A binder for the PTS EIIA type-2 domain-containing protein from Bacillales has to satisfy two kinds of chemistry at once. The site is a helix and its neighboring loops, where greasy leucine, isoleucine and valine side chains lie among histidines, serines and an arginine. Covering the former is useful, but burying the latter without hydrogen-bond partners is costly.

The target sequence: MRFLDTSLISLDVEAKDAQEAIRAAGQLLVEIGAAEDSYVEAMLTAFQEQGPYIVVAPHIAIPHAKAESGVHEASVSFVRLKQPVAFGHPENDPVELVFALGSSSSSEHIDLLRRLTTLLNEPTNIEALKAARTPEDIEGLIESSIIEQGE

The starting design, a 73-residue minibinder: NEDEEDEEIEEMIEEVLDILEENFGGPFDPEDIEELKEFAEEIVVNPKKKKSSPKRAKQILRIIKTLLKNFVP

Folding the sequences together gives this model.
Amino acid sequence: MRFLDTSLISLDVEAKDAQEAIRAAGQLLVEIGAAEDSYVEAMLTAFQEQGPYIVVAPHIAIPHAKAESGVHEASVSFVRLKQPVAFGHPENDPVELVFALGSSSSSEHIDLLRRLTTLLNEPTNIEALKAARTPEDIEGLIESSIIEQGE
Amino acid sequence: NEDEEDEEIEEMIEEVLDILEENFGGPFDPEDIEELKEFAEEIVVNPKKKKSSPKRAKQILRIIKTLLKNFVP
């Protein structure tokens, strides 16, 4: 399982639209070998078909697709956009923080969901994600937030 | 009214559990269902942390609901 290690983090990413933002986050999963290109295409197709459902909170999107769509290792990537981008959500736009989620089983999906929601449930973590200067700052945040294990 | 907000949050937790049964096709592993139920309840009532506001708890539960739906077609 690969949860927001430094190879899965990209900051100040330029994207002109939601599709570029989703692809940037999904490509991080591909680059580490956790997912195939077909999974990135599945995320884009799901967004196109379902609309901005993946914009789950103000300024935050969590693109994902069906578990069987080409995921080899459970993983979460993070992209912070240099300029926020409209995804078309009536209330939560524009999006600045994008987390691509990939899992290959129900138990892996639940574990990633638990870790990600625990992270996002703390307002200070969201502030730290917005203020981070390097991927290592975010890795340090995750490590100091070992509360995911001690809770 | 805190009692009404607590009831609304409990209903959202049950809605998450219904999504698990409806969308995962066939019987879920009882351990996975119980783990997610415990986690959803922990977000709302955690004696070791500052209590999340009812608005925050609803937001996190909505995130969980969204991710569960998109895990199954």
């Amino acid at each position: 399982m690969r949860f927001l290690d430094t190879s899965l983090i990209s900051l100040d990413v330029e994207a002109k639209d939601a599709q570029e933002a989703i692809r940037a986050a999904g490509q991080l999963l591909v680059e580490i070998g956790a997912a195939e290109d077909s999974y990135v295409e599945a995320m884009l197709t799901a967004f196109q078909e379902q609309g901005p459902y993946i914009v789950v909170a103000p300024h935050i999107a969590i693109p994902h697709a069906k578990a069987e769509s080409g995921v080899h290792e459970a993983s979460v990537s993070f992209v912070r956009l240099k300029q926020p981008v409209a995804f078309g959500h009536p209330e939560n736009d524009p999006v600045e923080l994008v987390f691509a989620l990939g899992s290959s089983s129900s138990s892996e999906h639940i574990d990633l969901l638990r870790r990600l929601t625990t992270l996002l449930n703390e307002p200070t973590n969201i502030e730290a994600l917005k203020a981070a200067r390097t991927p290592e700052d975010i890795e340090g945040l995750i490590e100091s937030s070992i509360i995911e294990q001690g809770e | 009214n805190e009692d009404e907000e607590d009831e609304e949050i409990e209903e959202m937790i049950e809605e998450v559990l219904d999504i698990l049964e409806e969308n995962f096709g066939g019987p879920f592993d009882p351990e996975d269902i119980e783990e997610l139920k415990e986690f959803a309840e922990e977000i709302v009532v955690n004696p070791k942390k500052k209590k999340s506001s009812p608005k925050r708890a609803k937001q996190i539960l909505r995130i969980i609901k969204t991710l569960l739906k998109n895990f199954v077609p």

All structures and outcomes here are computed, and none has been checked by experiment. Each variant is compared with the parent sequence, the best design so far, and replacements always refer to the binder.

The first variant is L68Q, in the binder's third helix, where Leu68 rests against target Leu113. The replacement is predicted to make the binder inferior to the parent sequence. No reliable bound structure emerges, plausibly because a polar amide is a poor partner for a leucine.

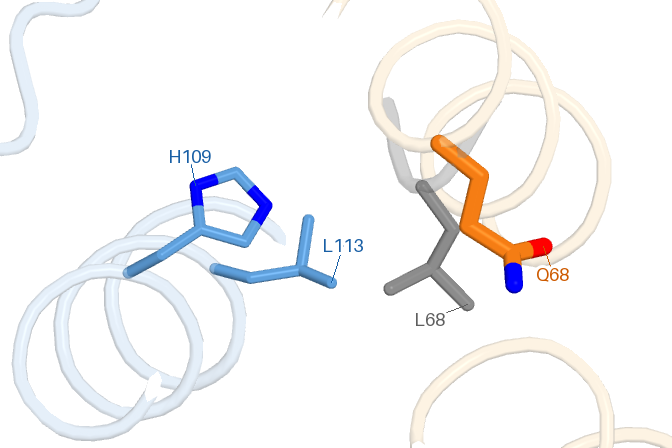
L68Q near target His109 and Leu113, with the old side chain in gray, the new one in orange and target residues in blue. The close-ups each come from a single predicted structure, whose polar contacts are dashed; the discussion ignores those that don't recur across predictions.

Next come F39E, I43T and I63F. In the binder's second helix, Phe39 lies against target Arg114 and Thr117, and Ile43 grazes Asn121; in the third, Ile63 meets target Val56 and Thr117. The predicted effect is unfavorable. The binder's placement becomes uncertain, and either lost hydrophobic surface or added bulk at 63 could be responsible.

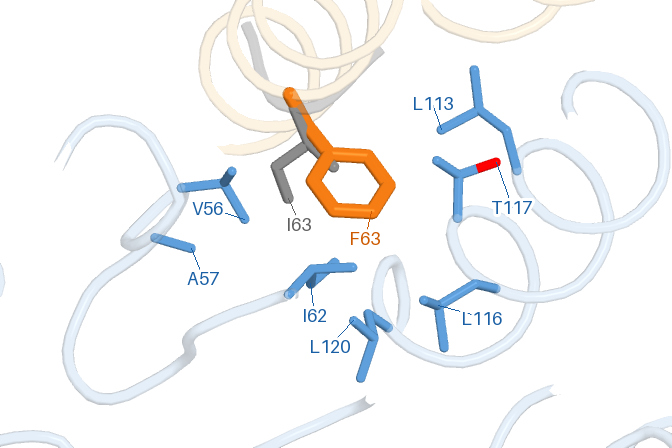
I63F among target Val56, Ile62, Leu113 and Thr117.

F39Q, K49I and L68F alter the side chains facing target Arg114, Thr117 and Leu113, plus a loop lysine with no steady partner. When this variant is modeled, the complex is destabilized. With no trustworthy arrangement to inspect, the three effects cannot be separated.

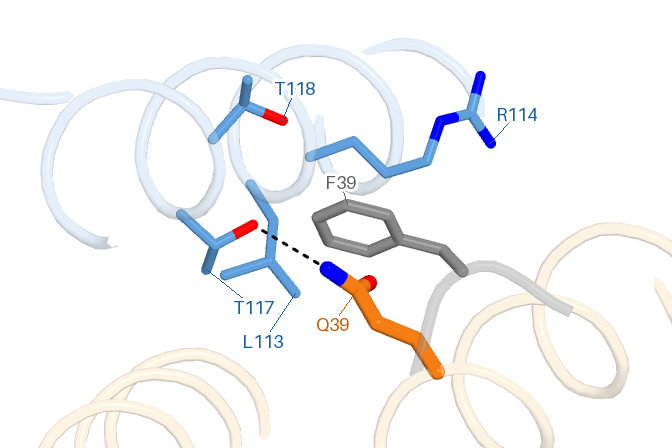
F39Q beside target Leu113, Arg114, Thr117 and Thr118.

R56F, L68M and F71L all fall in the third helix. Arg56 touches target Asn121, Leu68 touches Leu113, and Phe71 spreads across target Ala67, Ser105, Ser106 and His109. The prediction marks this as probably a worse binder. It finds no settled position; losing the broad ring at 71 is one possible cause.

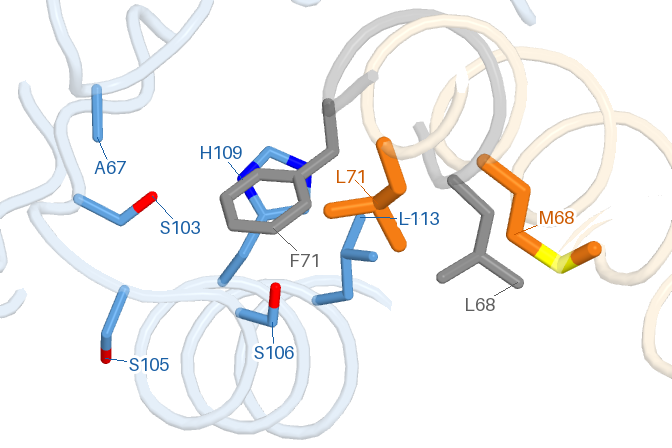
F71L and L68M near target Ala67, Ser105, Ser106, His109 and Leu113.

F39L on its own shrinks the side chain lying on target Arg114 and Thr117. Swapping it in is expected to leave an equally good binder. Leu39 keeps the arginine contact and gives up the threonine, which suggests that an aromatic ring is dispensable here.

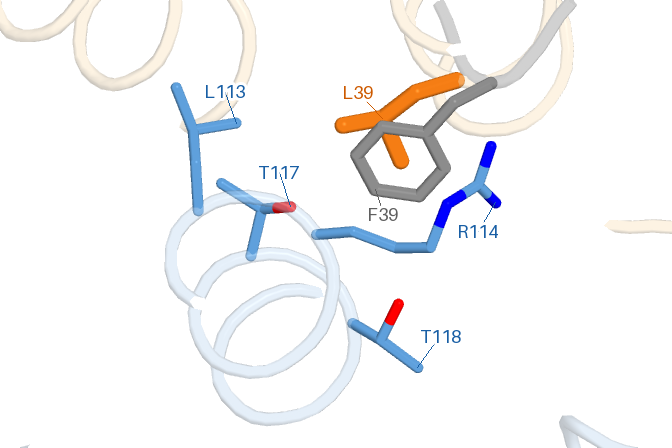
F39L beside target Leu113, Arg114 and Thr117.

K65L changes a third-helix lysine that has no lasting contact with the target. In predicted binding, the variant is on par with the parent sequence. Leu65 finds no partner either, so its greasy surface presumably has nothing to cover. Elsewhere, binder Asp32 gains a hydrogen bond to target Ser107.

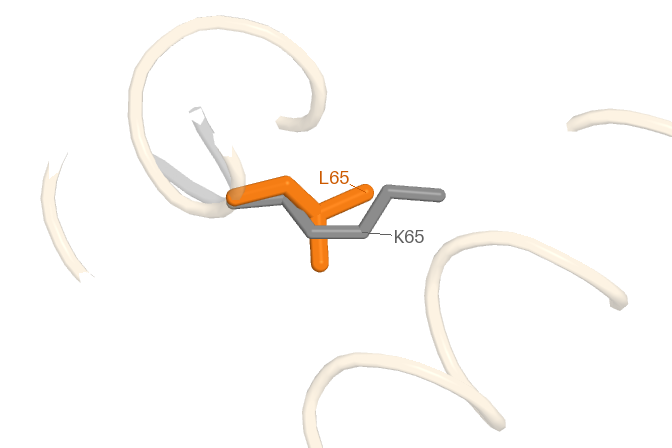
K65L, with no target residue close enough to be drawn.

L36V shortens a second-helix residue that sits against target Ile110. The computed effect is favorable, and this becomes the parent sequence. Val36 still touches Ile110 and is joined there by binder Glu35, while Asp32 stops leaning on target Ser107. The smaller side chain may let the helix settle more comfortably against the isoleucine.

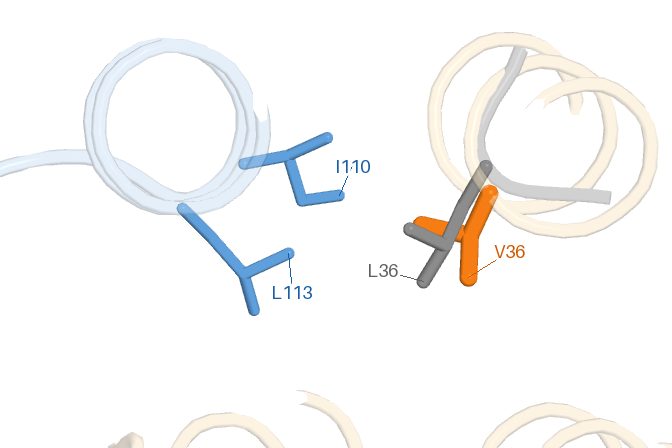
L36V next to target Ile110 and Leu113.

K51L, I64F and N70Q follow. Binder Lys51, in a loop, brushes target Pro123; Ile64 meets Leu113; and Asn70 hydrogen-bonds to target Tyr53 and His64. In the model, the complex is strongly destabilized. No credible binding geometry remains. Larger side chains at 64 and 70 may crowd the interface, though neither is tested alone.

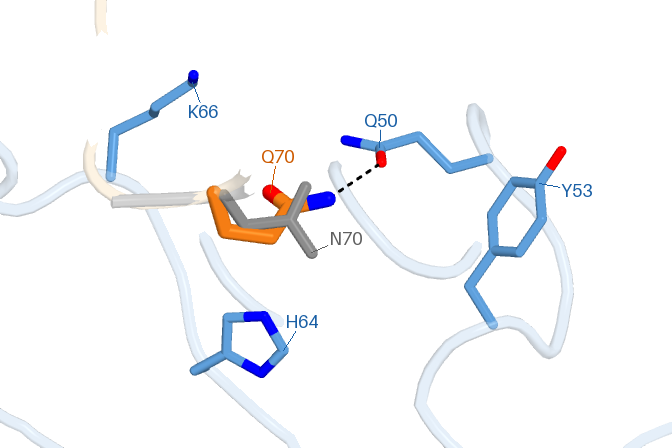
N70Q near target Gln50, Tyr53, His64 and Lys66.

T66V trades a hydroxyl for a methyl where the third helix meets target Tyr53 and Val56. The computation rates it as probably a neutral change. Val66 keeps both contacts, suggesting that the shared branched shape matters more than the hydroxyl.

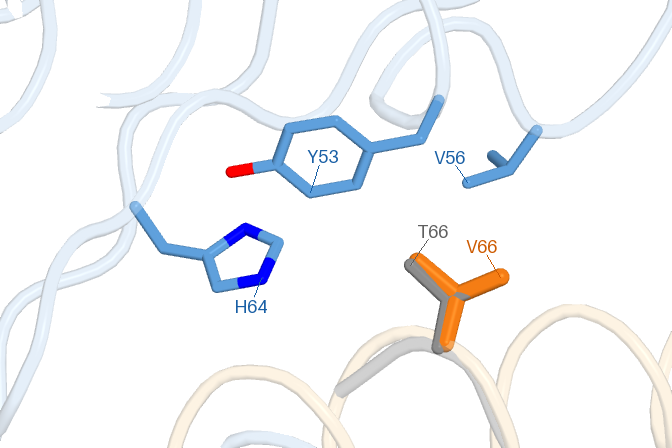
T66V beside target Tyr53, Val56 and His64.

L67P replaces a leucine that nestles against target His64 and Leu113 and hydrogen-bonds through its backbone to His109. Introducing it is predicted to leave a weaker binder. The model offers no dependable complex. Proline lacks a backbone NH and distorts helices, so it probably disrupts this stretch as well as removing the leucine's packing.

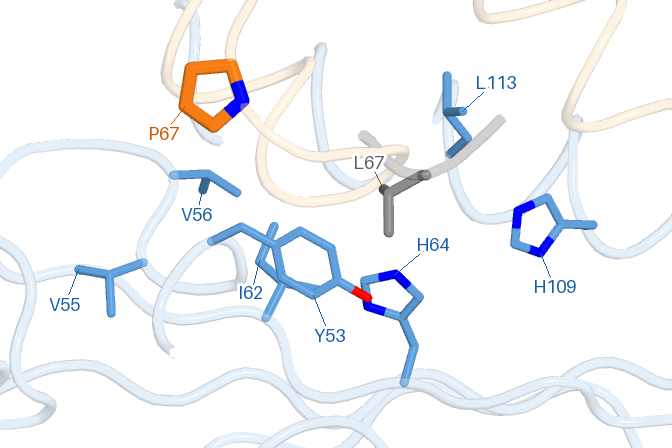
L67P laid onto the parent sequence's pose, near target Ile62, His64, His109 and Leu113.

F39E, L67M and F71Y combine changes to the residues facing target Arg114 and Thr117, His64 and Leu113, and Ser105, Ser106 and His109, respectively. The variant is predicted to bind less well than the parent sequence. Met67 reaches target Ile62, Leu101 and Leu112 but leaves His64, and Tyr71 hydrogen-bonds to the Ser106 backbone. Glu39 hardly touches Arg114 and forms no salt bridge. Lost packing at 39 may outweigh the additions, but the contacts do not settle it.

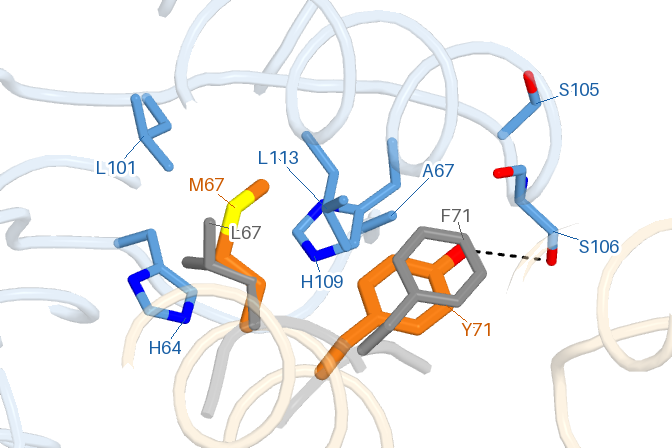
L67M and F71Y among target His64, Leu101, Ser106, His109 and Leu113.

F39L returns with R56Q and I60M. In the parent sequence, Phe39 covers target Arg114 and Thr117, Arg56 touches Asn121, and Ile60 lies across Thr117, Leu120 and Asn121. The modeled effect is favorable, and all three are carried forward. Gln56 hydrogen-bonds to both the side chain and backbone of target Asn121 and touches Pro123. Met60 keeps the isoleucine's partners, Leu39 holds Arg114, and binder Ile64 picks up Thr117. Since F39L was neutral earlier, the gain may come from 56 or 60, but neither is isolated.

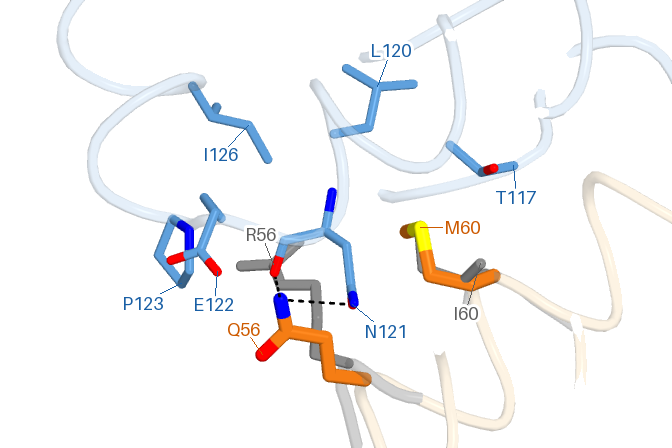
R56Q and I60M near target Thr117, Leu120, Asn121 and Pro123.

T66V is tried on this new parent sequence, where Thr66 touches only target Val56. The modeled complex is essentially unaffected. Val66 adds target Tyr53, while binder Gln56 loses a hydrogen bond to Asn121. Again, either small branched residue seems to serve.

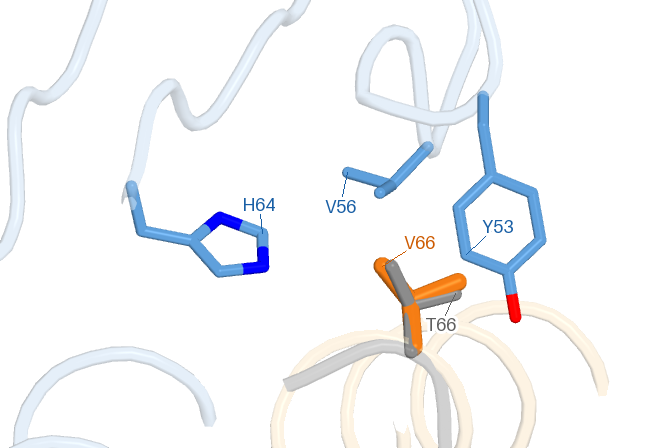
T66V in the new parent sequence, beside target Tyr53, Val56 and His64.

K49E, L67I and L68I come next. Binder Lys49 now forms a salt bridge with target Glu122, Leu67 contacts Ile62, His64 and Leu113, and Leu68 also meets Leu113. The prediction points to a probably worse binder. Glu49 loses the salt bridge, Ile67 leaves target His64 for Leu101 and His109, and Ile68 only skims the surface. Charge reversal could be to blame, as could isoleucine's branching close to the backbone.

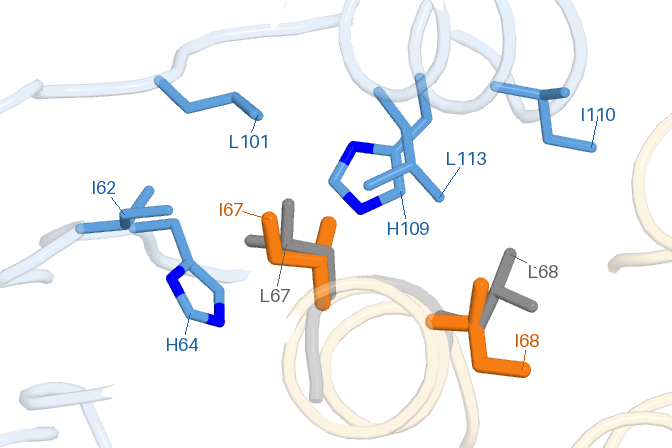
L67I and L68I among target Ile62, His64, Leu101, His109 and Leu113.

Q59M alters a third-helix glutamine that just brushes target Pro58. The swap should leave predicted binding about as strong as before. Met59 rests on target Ala57, and binder Gln56 trades a hydrogen bond to Asn121 for one to the Leu120 backbone. Position 59 may be too peripheral for extra hydrophobicity to pay.

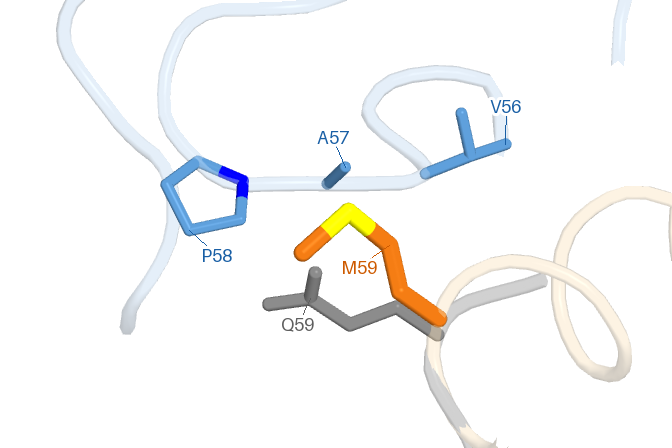
Q59M beside target Val56, Ala57 and Pro58.

Q56V removes the amide that hydrogen-bonds to target Asn121 and touches Pro123. The variant is predicted to be level with the parent sequence. Val56 simply packs against Asn121, and small gains and losses appear further along the helix. The glutamine's hydrogen bonds therefore seem less essential than they look.

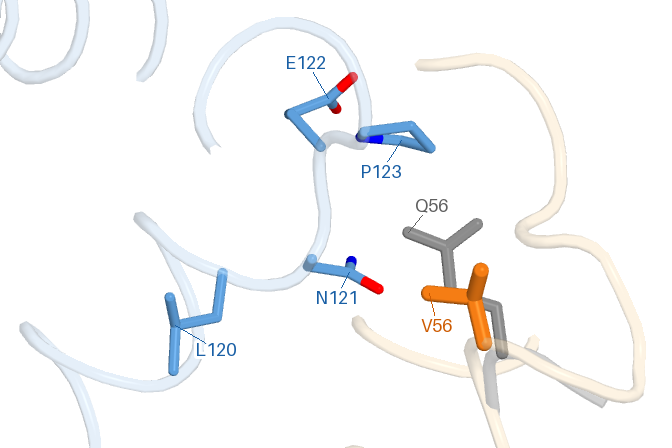
Q56V near target Leu120, Asn121, Glu122 and Pro123.

N70G removes a side chain that lies against target Tyr53 and His64 and hydrogen-bonds to the histidine. The predicted effect is strongly favorable, and the replacement is kept. Gly70 forms a backbone-to-backbone hydrogen bond with target Lys66, while binder Phe71 forms another with Ala67 and reaches Ser103. Glycine's small size and flexibility likely let the end of the helix approach the target loop closely enough for the backbones to pair, at the cost of a hydrogen bond between binder Pro27 and target Ser106.

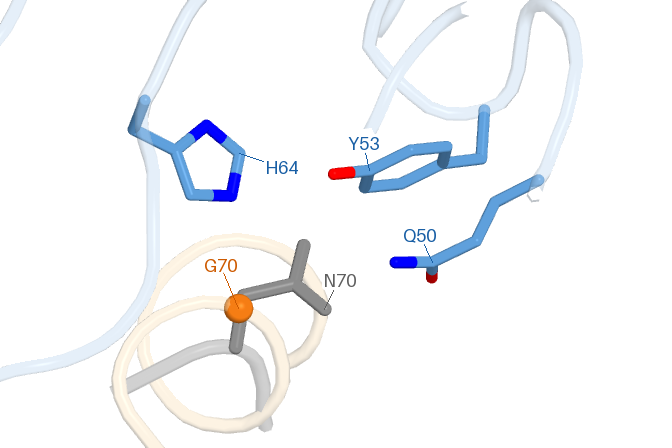
N70G near target Gln50, Tyr53 and His64.

This last variant is the best overall. It carries L36V, F39L, R56Q, I60M and N70G, and has a confidently predicted interface that rates far above the starting design's.

The final sequence: NEDEEDEEIEEMIEEVLDILEENFGGPFDPEDIEEVKELAEEIVVNPKKKKSSPKQAKQMLRIIKTLLKGFVP

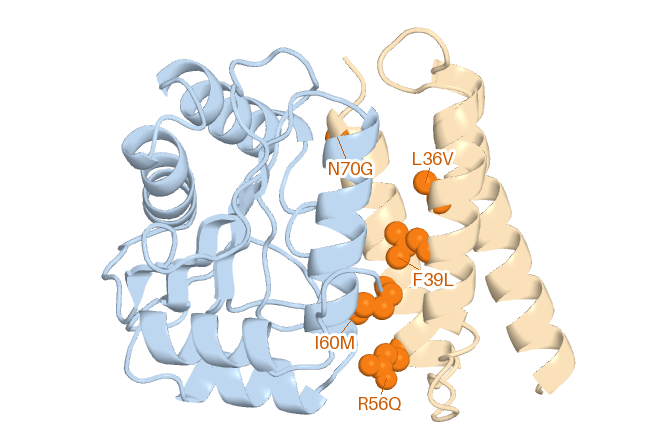
The whole final complex, with the target in pale blue, the binder in pale orange and side chains that differ from the start as orange spheres.

For this target, the predictions favor a hydrophobic face along the binder's third helix. Ile63 and Ile64 cover target Val56 and Thr117, Leu67 and Leu68 meet Leu113, and Met60 lies over Leu120 and Asn121. At the helix's end they favor glycine at 70, whose backbone can pair with the target loop, followed by Phe71 against target His109 and the nearby serines. On the second helix, valine suits position 36 against target Ile110, and leucine or phenylalanine suits 39 against Arg114.

There is latitude elsewhere: glutamine or valine at 56, glutamine or methionine at 59, lysine or leucine at 65, and threonine or valine at 66. The clearest things to avoid are proline at 67 and polar glutamine at 68. Polar residues at 39, aromatic rings at 63 or 64, and a longer side chain at 70 also appear only in variants predicted to bind worse, though always alongside other replacements.